The target is a sterol carrier protein from Sulfobacillus, or possibly one domain of it.

Target sequence: MNLEDILSRFVDQCNNNQRLQEMNRDWTRRIQLVADDAPVRYWIRSEAGQLTAGRGELDGVDLEVRAPLAILEGVFSGAMSPTEPYNAGDLMVRGHQDDVMRLDIITLLIWGE

Starting nanobody, numbered sequentially along the chain: QVQLVESGGGMVQPGGSLRLSCAASGFTFSEYWMSWVRRAPGKGPEWVSYISSNGGLKIYADSVKGRFTISRDNAKNTLYLQMNSLKPEDTALYYCARLEGVLLGITYYWGQGTQVTVSS

Here is the predicted structure of the unmutated complex.
Amino acid sequence: MNLEDILSRFVDQCNNNQRLQEMNRDWTRRIQLVADDAPVRYWIRSEAGQLTAGRGELDGVDLEVRAPLAILEGVFSGAMSPTEPYNAGDLMVRGHQDDVMRLDIITLLIWGE
Amino acid sequence: QVQLVESGGGMVQPGGSLRLSCAASGFTFSEYWMSWVRRAPGKGPEWVSYISSNGGLKIYADSVKGRFTISRDNAKNTLYLQMNSLKPEDTALYYCARLEGVLLGITYYWGQGTQVTVSS
């Protein structure tokens, strides 16, 4: 399962979660995912409580999540906790801290840890 | 240096109330989501509540929803937890925590905790 498929499943789970829909209803954001070890980029968009995902580059990025491809796959599939790679400097997030923390809570509510 | 100092714990009978406080220093408090986390005897940490940086979004664990209220005063760099209708199952060491990481809201920095004991 590649990252694009993983992200599609992740956003579908978020979109089927009413608490996340309500939490994010007025959160309009563009999130760029960057694989450090491959020439590929992915994105997640939030608008009106709905998330979508795709491949490519975004303009006007609010948040950037940067890590090796395997870490991005592990985190967004729920197979890996982001804590260890974040503490090791292998996973980096850039953006307004409030948005970063919200992304943390979204993944917590989906994957539970 | 970051410091979080919890207070307000104590012994209370079932059905009682307590208000916990957390004094924060050494960082820009208003820029961070904050959390209360508890550790019951013989158990690992359990998140209780999260609050967004401006206080506009509050999230509770199912076990405390409707009984506990998280709040913050960014002018006083203080986080609060109002605990009503306390049960013996709420007995734990309660920690104030600052969210540090990305993804999965994992703990980051927390204080020494304040003990809450609910028993008849």

All structures and binding effects described here are computed predictions, and none is an experimental measurement.

Round 1 makes Y50->R in the nanobody's CDR2, and predicted binding is greatly reduced. In the parent, the best design so far, Y50 rests against the target's I105 and L108. The variant has no reliable pose, but a likely problem is that arginine brings a charge to a hydrophobic patch that suits an aromatic ring.

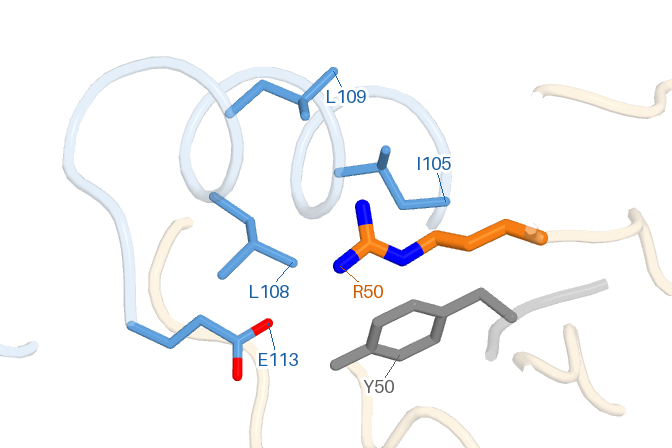
Y50->R beside target I105 and L108, with the old side chain in gray, the new one in orange and target residues in blue. Dashes in these pictures mark polar contacts in a single prediction; the text counts only contacts that most of the models share.

Round 2 tries L104->F in CDR3, and predicted binding is essentially unchanged. The leucine touches target P82, T107 and L108. Phenylalanine gives up L108, reaches V75, F76 and W111, and keeps the backbone hydrogen bond to target D104. This hydrophobic pocket appears to have room for a ring, but the new contacts bring no clear gain, and the parent stays.

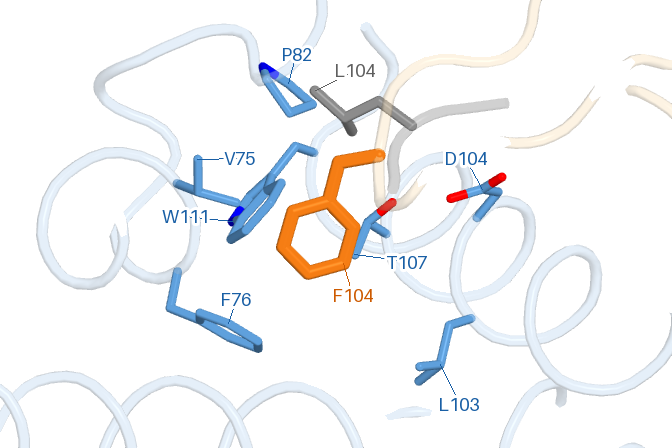
L104->F among target V75, F76, P82, T107 and W111.

In round 3, Y50->M + S53->H is predicted to weaken binding. These CDR2 mutations remove the ring lying on target I105 and L108 and the hydroxyl that hydrogen-bonds to target D98. Either loss could matter, and the modelled complex is too uncertain to show whether the replacements make contacts of their own.

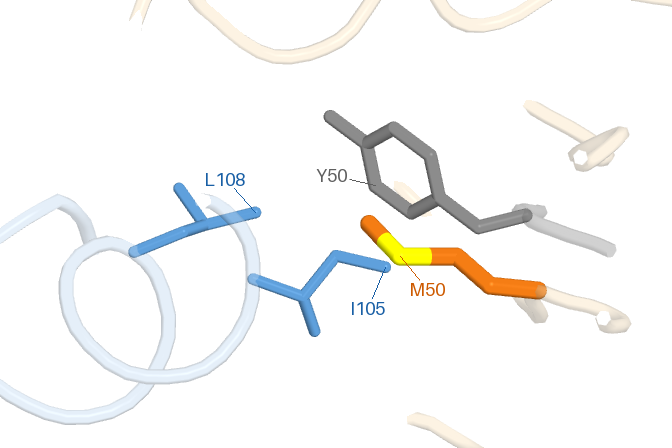
Y50->M next to target I105 and L108.

Round 4, W33->H + G105->N, comes out far behind in the prediction. W33 in CDR1 hydrogen-bonds to target D98 and lies against D98, M101, R102 and I105, while G105 in CDR3 only grazes target D104. Histidine probably cannot cover the same surface as tryptophan, although the variant cannot be placed confidently and the asparagine may share the blame.

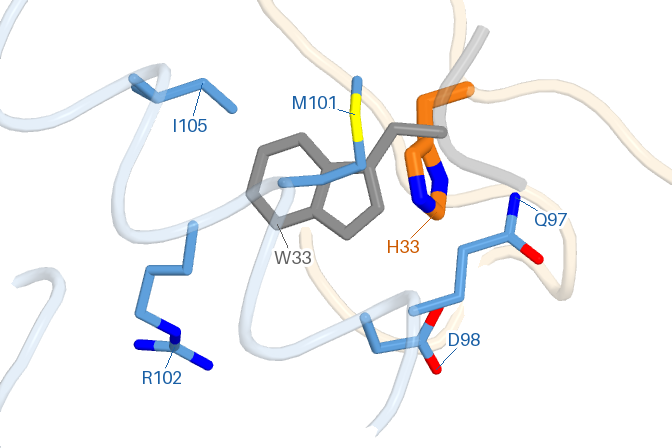
W33->H facing target D98, M101, R102 and I105.

Round 5 introduces L57->Q + I59->V, which is predicted to destabilize the complex strongly. Both CDR2 residues touch target M23 in the parent. Making one polar and shortening the other plausibly strips hydrophobic cover from that methionine, though there is no dependable pose to confirm it.

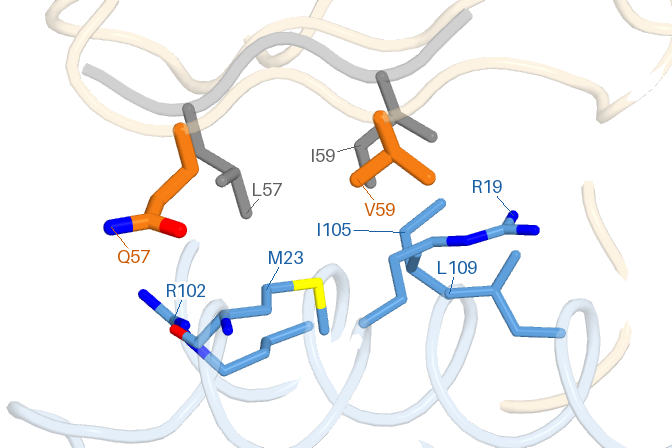
L57->Q + I59->V near target R19, M23, R102 and I105.

With V102->L in round 6, the nanobody is predicted to bind more weakly. V102 in CDR3 sits against target Y86, and its backbone hydrogen-bonds to target D104. Leucine is also hydrophobic, only longer and branched farther from the backbone. Its placement is uncertain, and the contacts do not explain the loss.

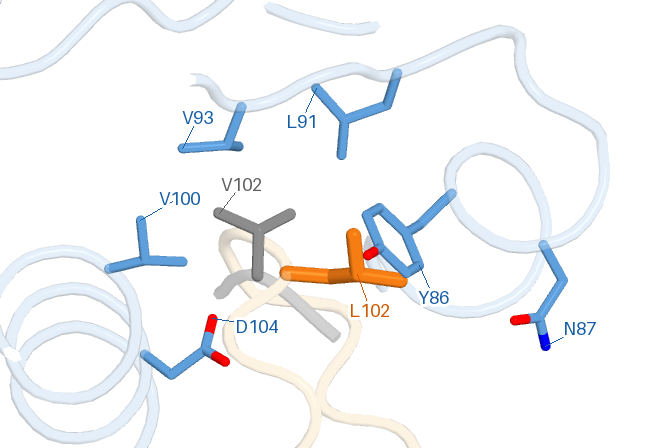
V102->L near target Y86 and D104, with the variant overlaid on the parent's pose.

Round 7 tests Y32->V + G101->P, and the prediction is about level with the parent. In CDR1, valine loses the tyrosine's contact with target M101. In CDR3, proline settles against target Q97 and M101, where glycine only brushed the surface. The loss and the gain may offset each other, and neither mutation is kept.

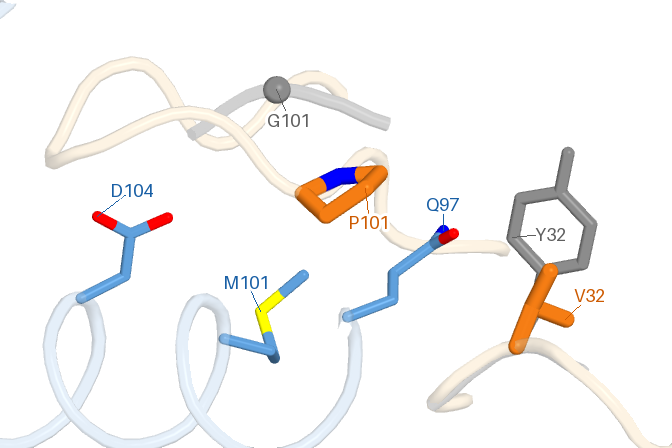
Y32->V + G101->P near target Q97 and M101, with the parent overlaid on the new pose.

Round 8 combines L104->F + T107->K in CDR3, and predicted binding is greatly improved. F104 again trades away target L108, now lying among F10, V75, F76, P82, L103, T107 and W111 with its backbone bond to D104 intact. Elsewhere, binder I106 gains a contact with target M101, while binder W33 stops packing against target D98 and binder L103 leaves the target's L103.

The nanobody's residue 107 makes no lasting target contact as either threonine or lysine. Yet L104->F alone makes no clear difference in round 2, so the lysine seems to matter, either by itself or together with the ring. An indirect effect on the loop is possible, but the contacts do not establish one. This double mutant becomes the parent.

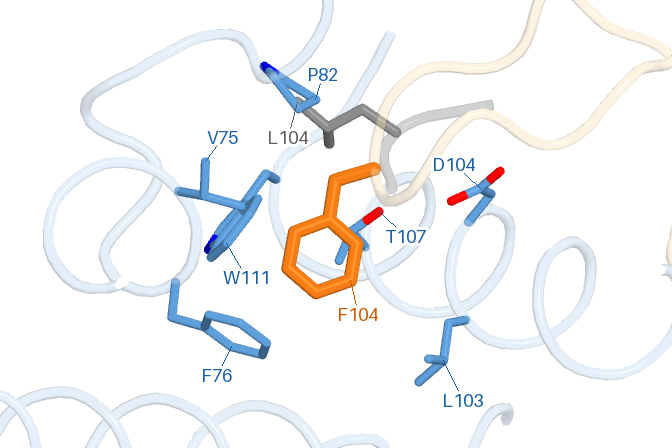
L104->F surrounded by target V75, F76, P82, L103, T107 and W111.

In round 9, G101->W + G105->F is predicted to weaken binding sharply. Both CDR3 glycines make only glancing contacts, G101 with target V100, M101 and D104, and G105 with target P82 and D104. No reliable pose emerges. Two bulky rings may crowd the interface or reshape the loop, and their effects cannot be separated.

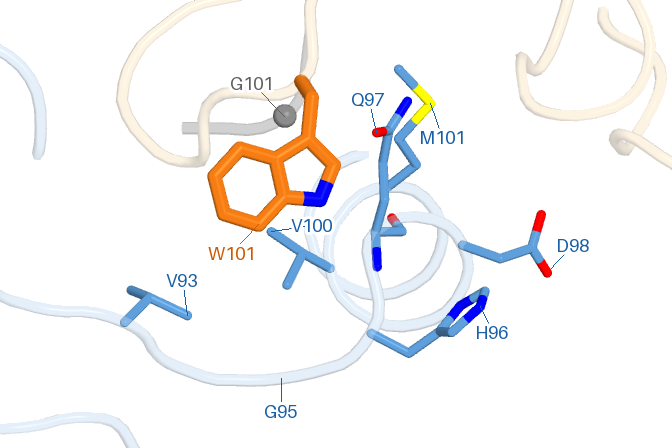
G101->W beside target Q97, V100 and M101.

Round 10 makes W33->N, which falls far behind the parent in the prediction. The tryptophan hydrogen-bonds to target D98 while covering M101, R102 and I105. Asparagine can also donate a hydrogen bond, but it is probably too short and polar to do both jobs. Although the variant's pose is unresolved, this single mutation ties the loss to position 33.

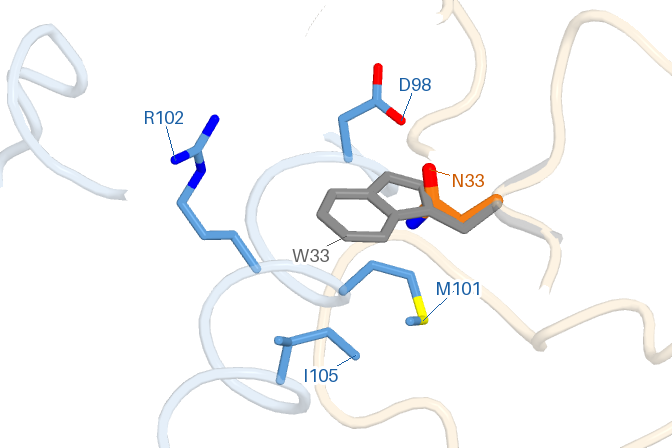
W33->N near target D98, M101, R102 and I105, with the variant overlaid on the parent's pose.

Round 11 brings N54->D + V102->L, and the variant is predicted to bind more tightly. Position 54 in CDR2 has no persistent target contact before or after. L102 keeps the valine's contact with target Y86 and its backbone bond to target D104, so the contacts at these positions offer no explanation. V102->L alone comes out behind in round 6, which suggests that the aspartate, the altered CDR3 of this parent, or both make the difference. Both mutations are carried forward.

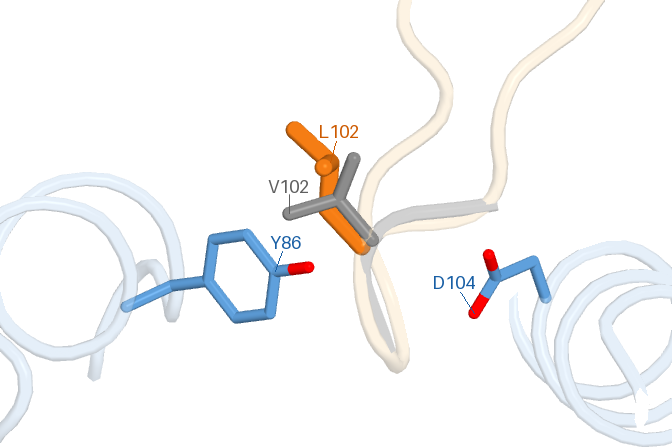
V102->L alongside target Y86 and D104.

In round 12, Y50->W + L103->I greatly reduces predicted binding. The parent's Y50 lies on target I105 and L108, and its L103 in CDR3 now reaches target V65, L91 and V93. Both replacements are hydrophobic, so shape is the likelier problem: tryptophan is larger, and isoleucine branches closer to the backbone. The variant has no trustworthy pose, and either mutation could be responsible.

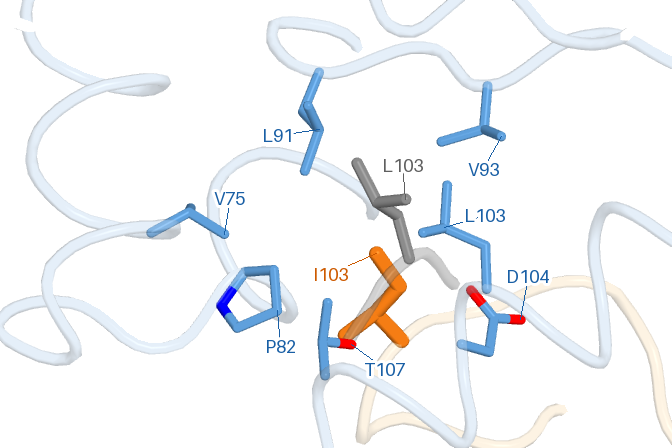
L103->I near target P82, L91, V93 and D104.

Round 13 tries W33->L and is predicted to destabilize the complex severely. Leucine retains hydrophobic character but cannot make the side-chain hydrogen bond to target D98, and it lacks the flat face that covers M101, R102 and I105. The new contacts are uncertain. Taken with the histidine and asparagine variants, this suggests that the site needs tryptophan's breadth and hydrogen-bond donor together.

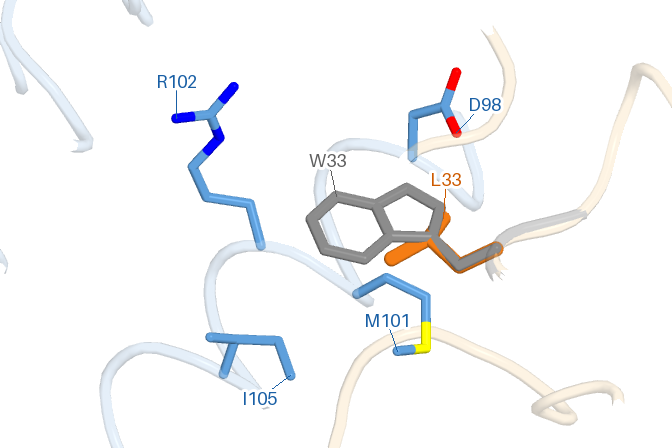
W33->L near target D98, M101, R102 and I105, with the variant superposed on the parent's pose.

Round 14, Y50->S + S53->T, is predicted to bind far more weakly. Serine is probably too small to cover target I105 and L108, while threonine keeps a hydroxyl for target D98 but adds a methyl group beside it. The prediction settles on no clear pose and cannot apportion the loss, although every variant that replaces Y50 has come out behind.

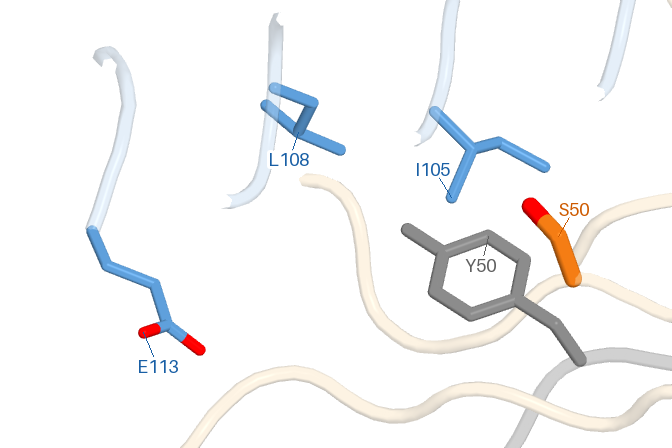
Y50->S facing target I105, L108 and E113.

Round 15 makes L103->W, and predicted binding drops steeply. The tryptophan keeps the backbone bond to target D104 but lies against P82, giving up the leucine's contacts with V65, L91 and V93. The neighbouring binder residue, F104, also loses target F10 and W111. The large ring apparently does not fit where leucine does, and it seems to disturb its neighbour as well.

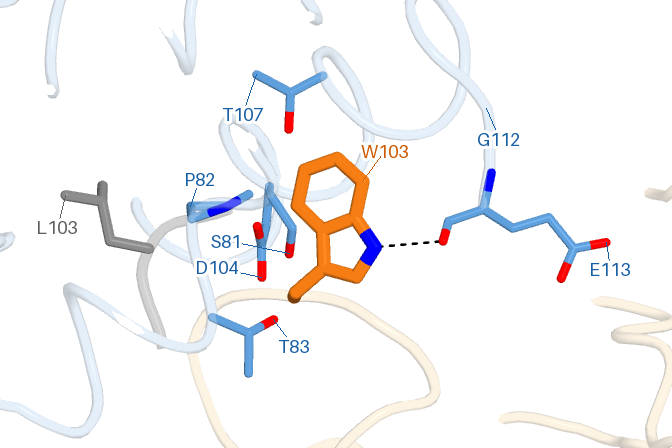
L103->W near target P82, T83 and D104, with the parent superposed on the new pose.

In round 16, L57->D + L103->I comes out far behind in the prediction. D57 exchanges hydrophobic contact with target M23 for a salt bridge to target R102. I103 keeps target V93 and the backbone bond to D104 and gains V100, but loses V65 and L91. Lost packing at either site may be the cause. A new salt bridge need not compensate, since charged groups must shed some of their bound water to pair.

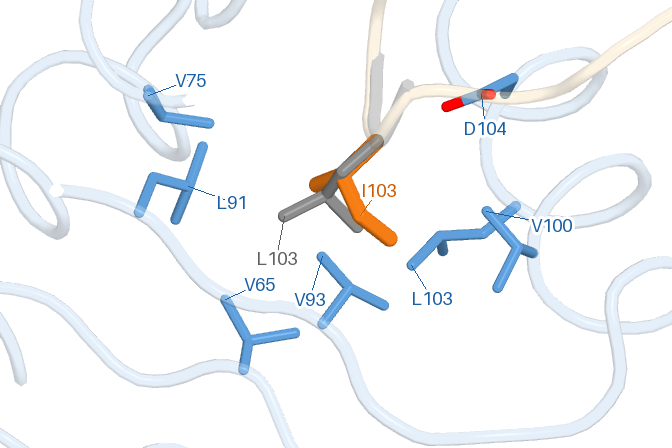
L103->I among target V65, L91, V93 and V100.

Round 17 pairs L57->Q + L102->F, which is predicted to weaken binding greatly. Glutamine puts a polar amide where leucine meets target M23, and phenylalanine adds bulk at the position touching target Y86. The ring might strain the nearby backbone bond to target D104, but without a reliable pose or separate tests, both explanations are tentative.

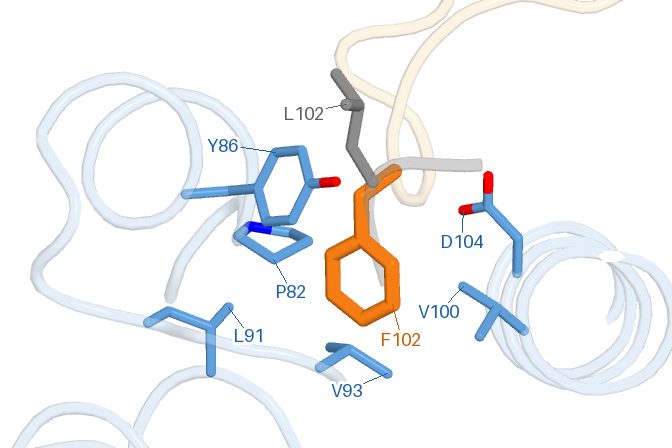
L102->F beside target Y86, L91 and D104.

With L57->H + G101->A in round 18, predicted binding is much reduced, and the variant cannot be positioned with confidence. The parent's L57 touches target M23, while its G101 skims Q97, V100, M101 and D104. Proline at 101 is tolerated in round 7, whereas every variant lacking L57 fares badly. That makes histidine the likelier cause, though neither position is ever mutated alone.

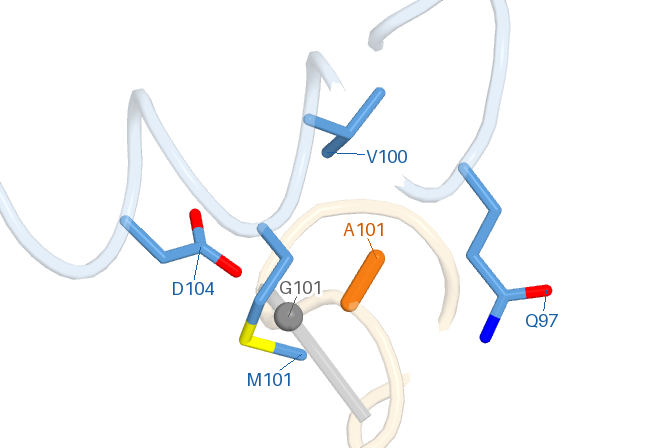
G101->A next to target Q97, V100, M101 and D104.

Round 19 introduces G105->D, which is predicted to stabilize the complex. The glycine has only slight contact with target P82 and D104, whereas aspartate rests against P82 and hydrogen-bonds to T83. The gain belongs to this single mutation, probably because a short polar side chain fills unused space and finds a partner there. It is kept.

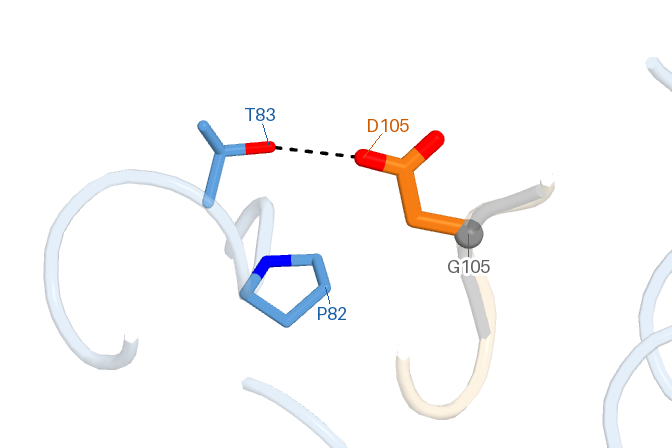
G105->D beside target P82 and T83.

The best design overall carries N54->D + V102->L + L104->F + G105->D + T107->K. It is predicted to bind much more tightly than the starting nanobody, and its interface is modelled with confidence.

Final sequence: QVQLVESGGGMVQPGGSLRLSCAASGFTFSEYWMSWVRRAPGKGPEWVSYISSDGGLKIYADSVKGRFTISRDNAKNTLYLQMNSLKPEDTALYYCARLEGLLFDIKYYWGQGTQVTVSS

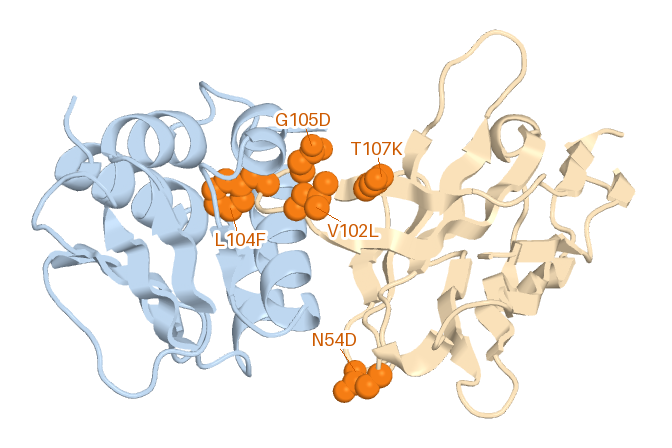
The whole final complex, with the target in pale blue, the nanobody in pale orange and side chains that differ from the start as orange spheres.

Against this target, the predictions favor a CDR3 that combines well-fitted hydrophobic side chains with backbone hydrogen bonds to target D104, made in the final design by residues 102 and 104. Leucine at 102 meets target Y86, leucine at 103 fits against V65, L91 and V93, and phenylalanine at 104 occupies the pocket that includes F10, F76 and W111. At 105 they favor aspartate, a short hydrogen-bond acceptor for target T83. The binder's D54 and K107 are worth keeping with L102 and F104, since those gains appear in pairs that the contacts do not fully explain.

Outside CDR3, the predictions favor the original contact residues: tryptophan at 33 for target D98, M101, R102 and I105, tyrosine at 50 for I105 and L108, serine at 53 for D98, and aliphatic side chains at 57 and 59 for M23. The evidence is most direct for 33 and 50, as the others change only in pairs. The framework adds contacts that no round tests, with W47 against target L108, L109 and E113, and the Y60 backbone and D62 side chain engaging target R19.

The predictions disfavor replacing W33 or Y50, making position 57 polar, enlarging or rebranching the binder's L103, and putting large rings at 101 and 105 together. They favor preserving the existing hydrophobic fit and adding a polar contact where it costs no packing.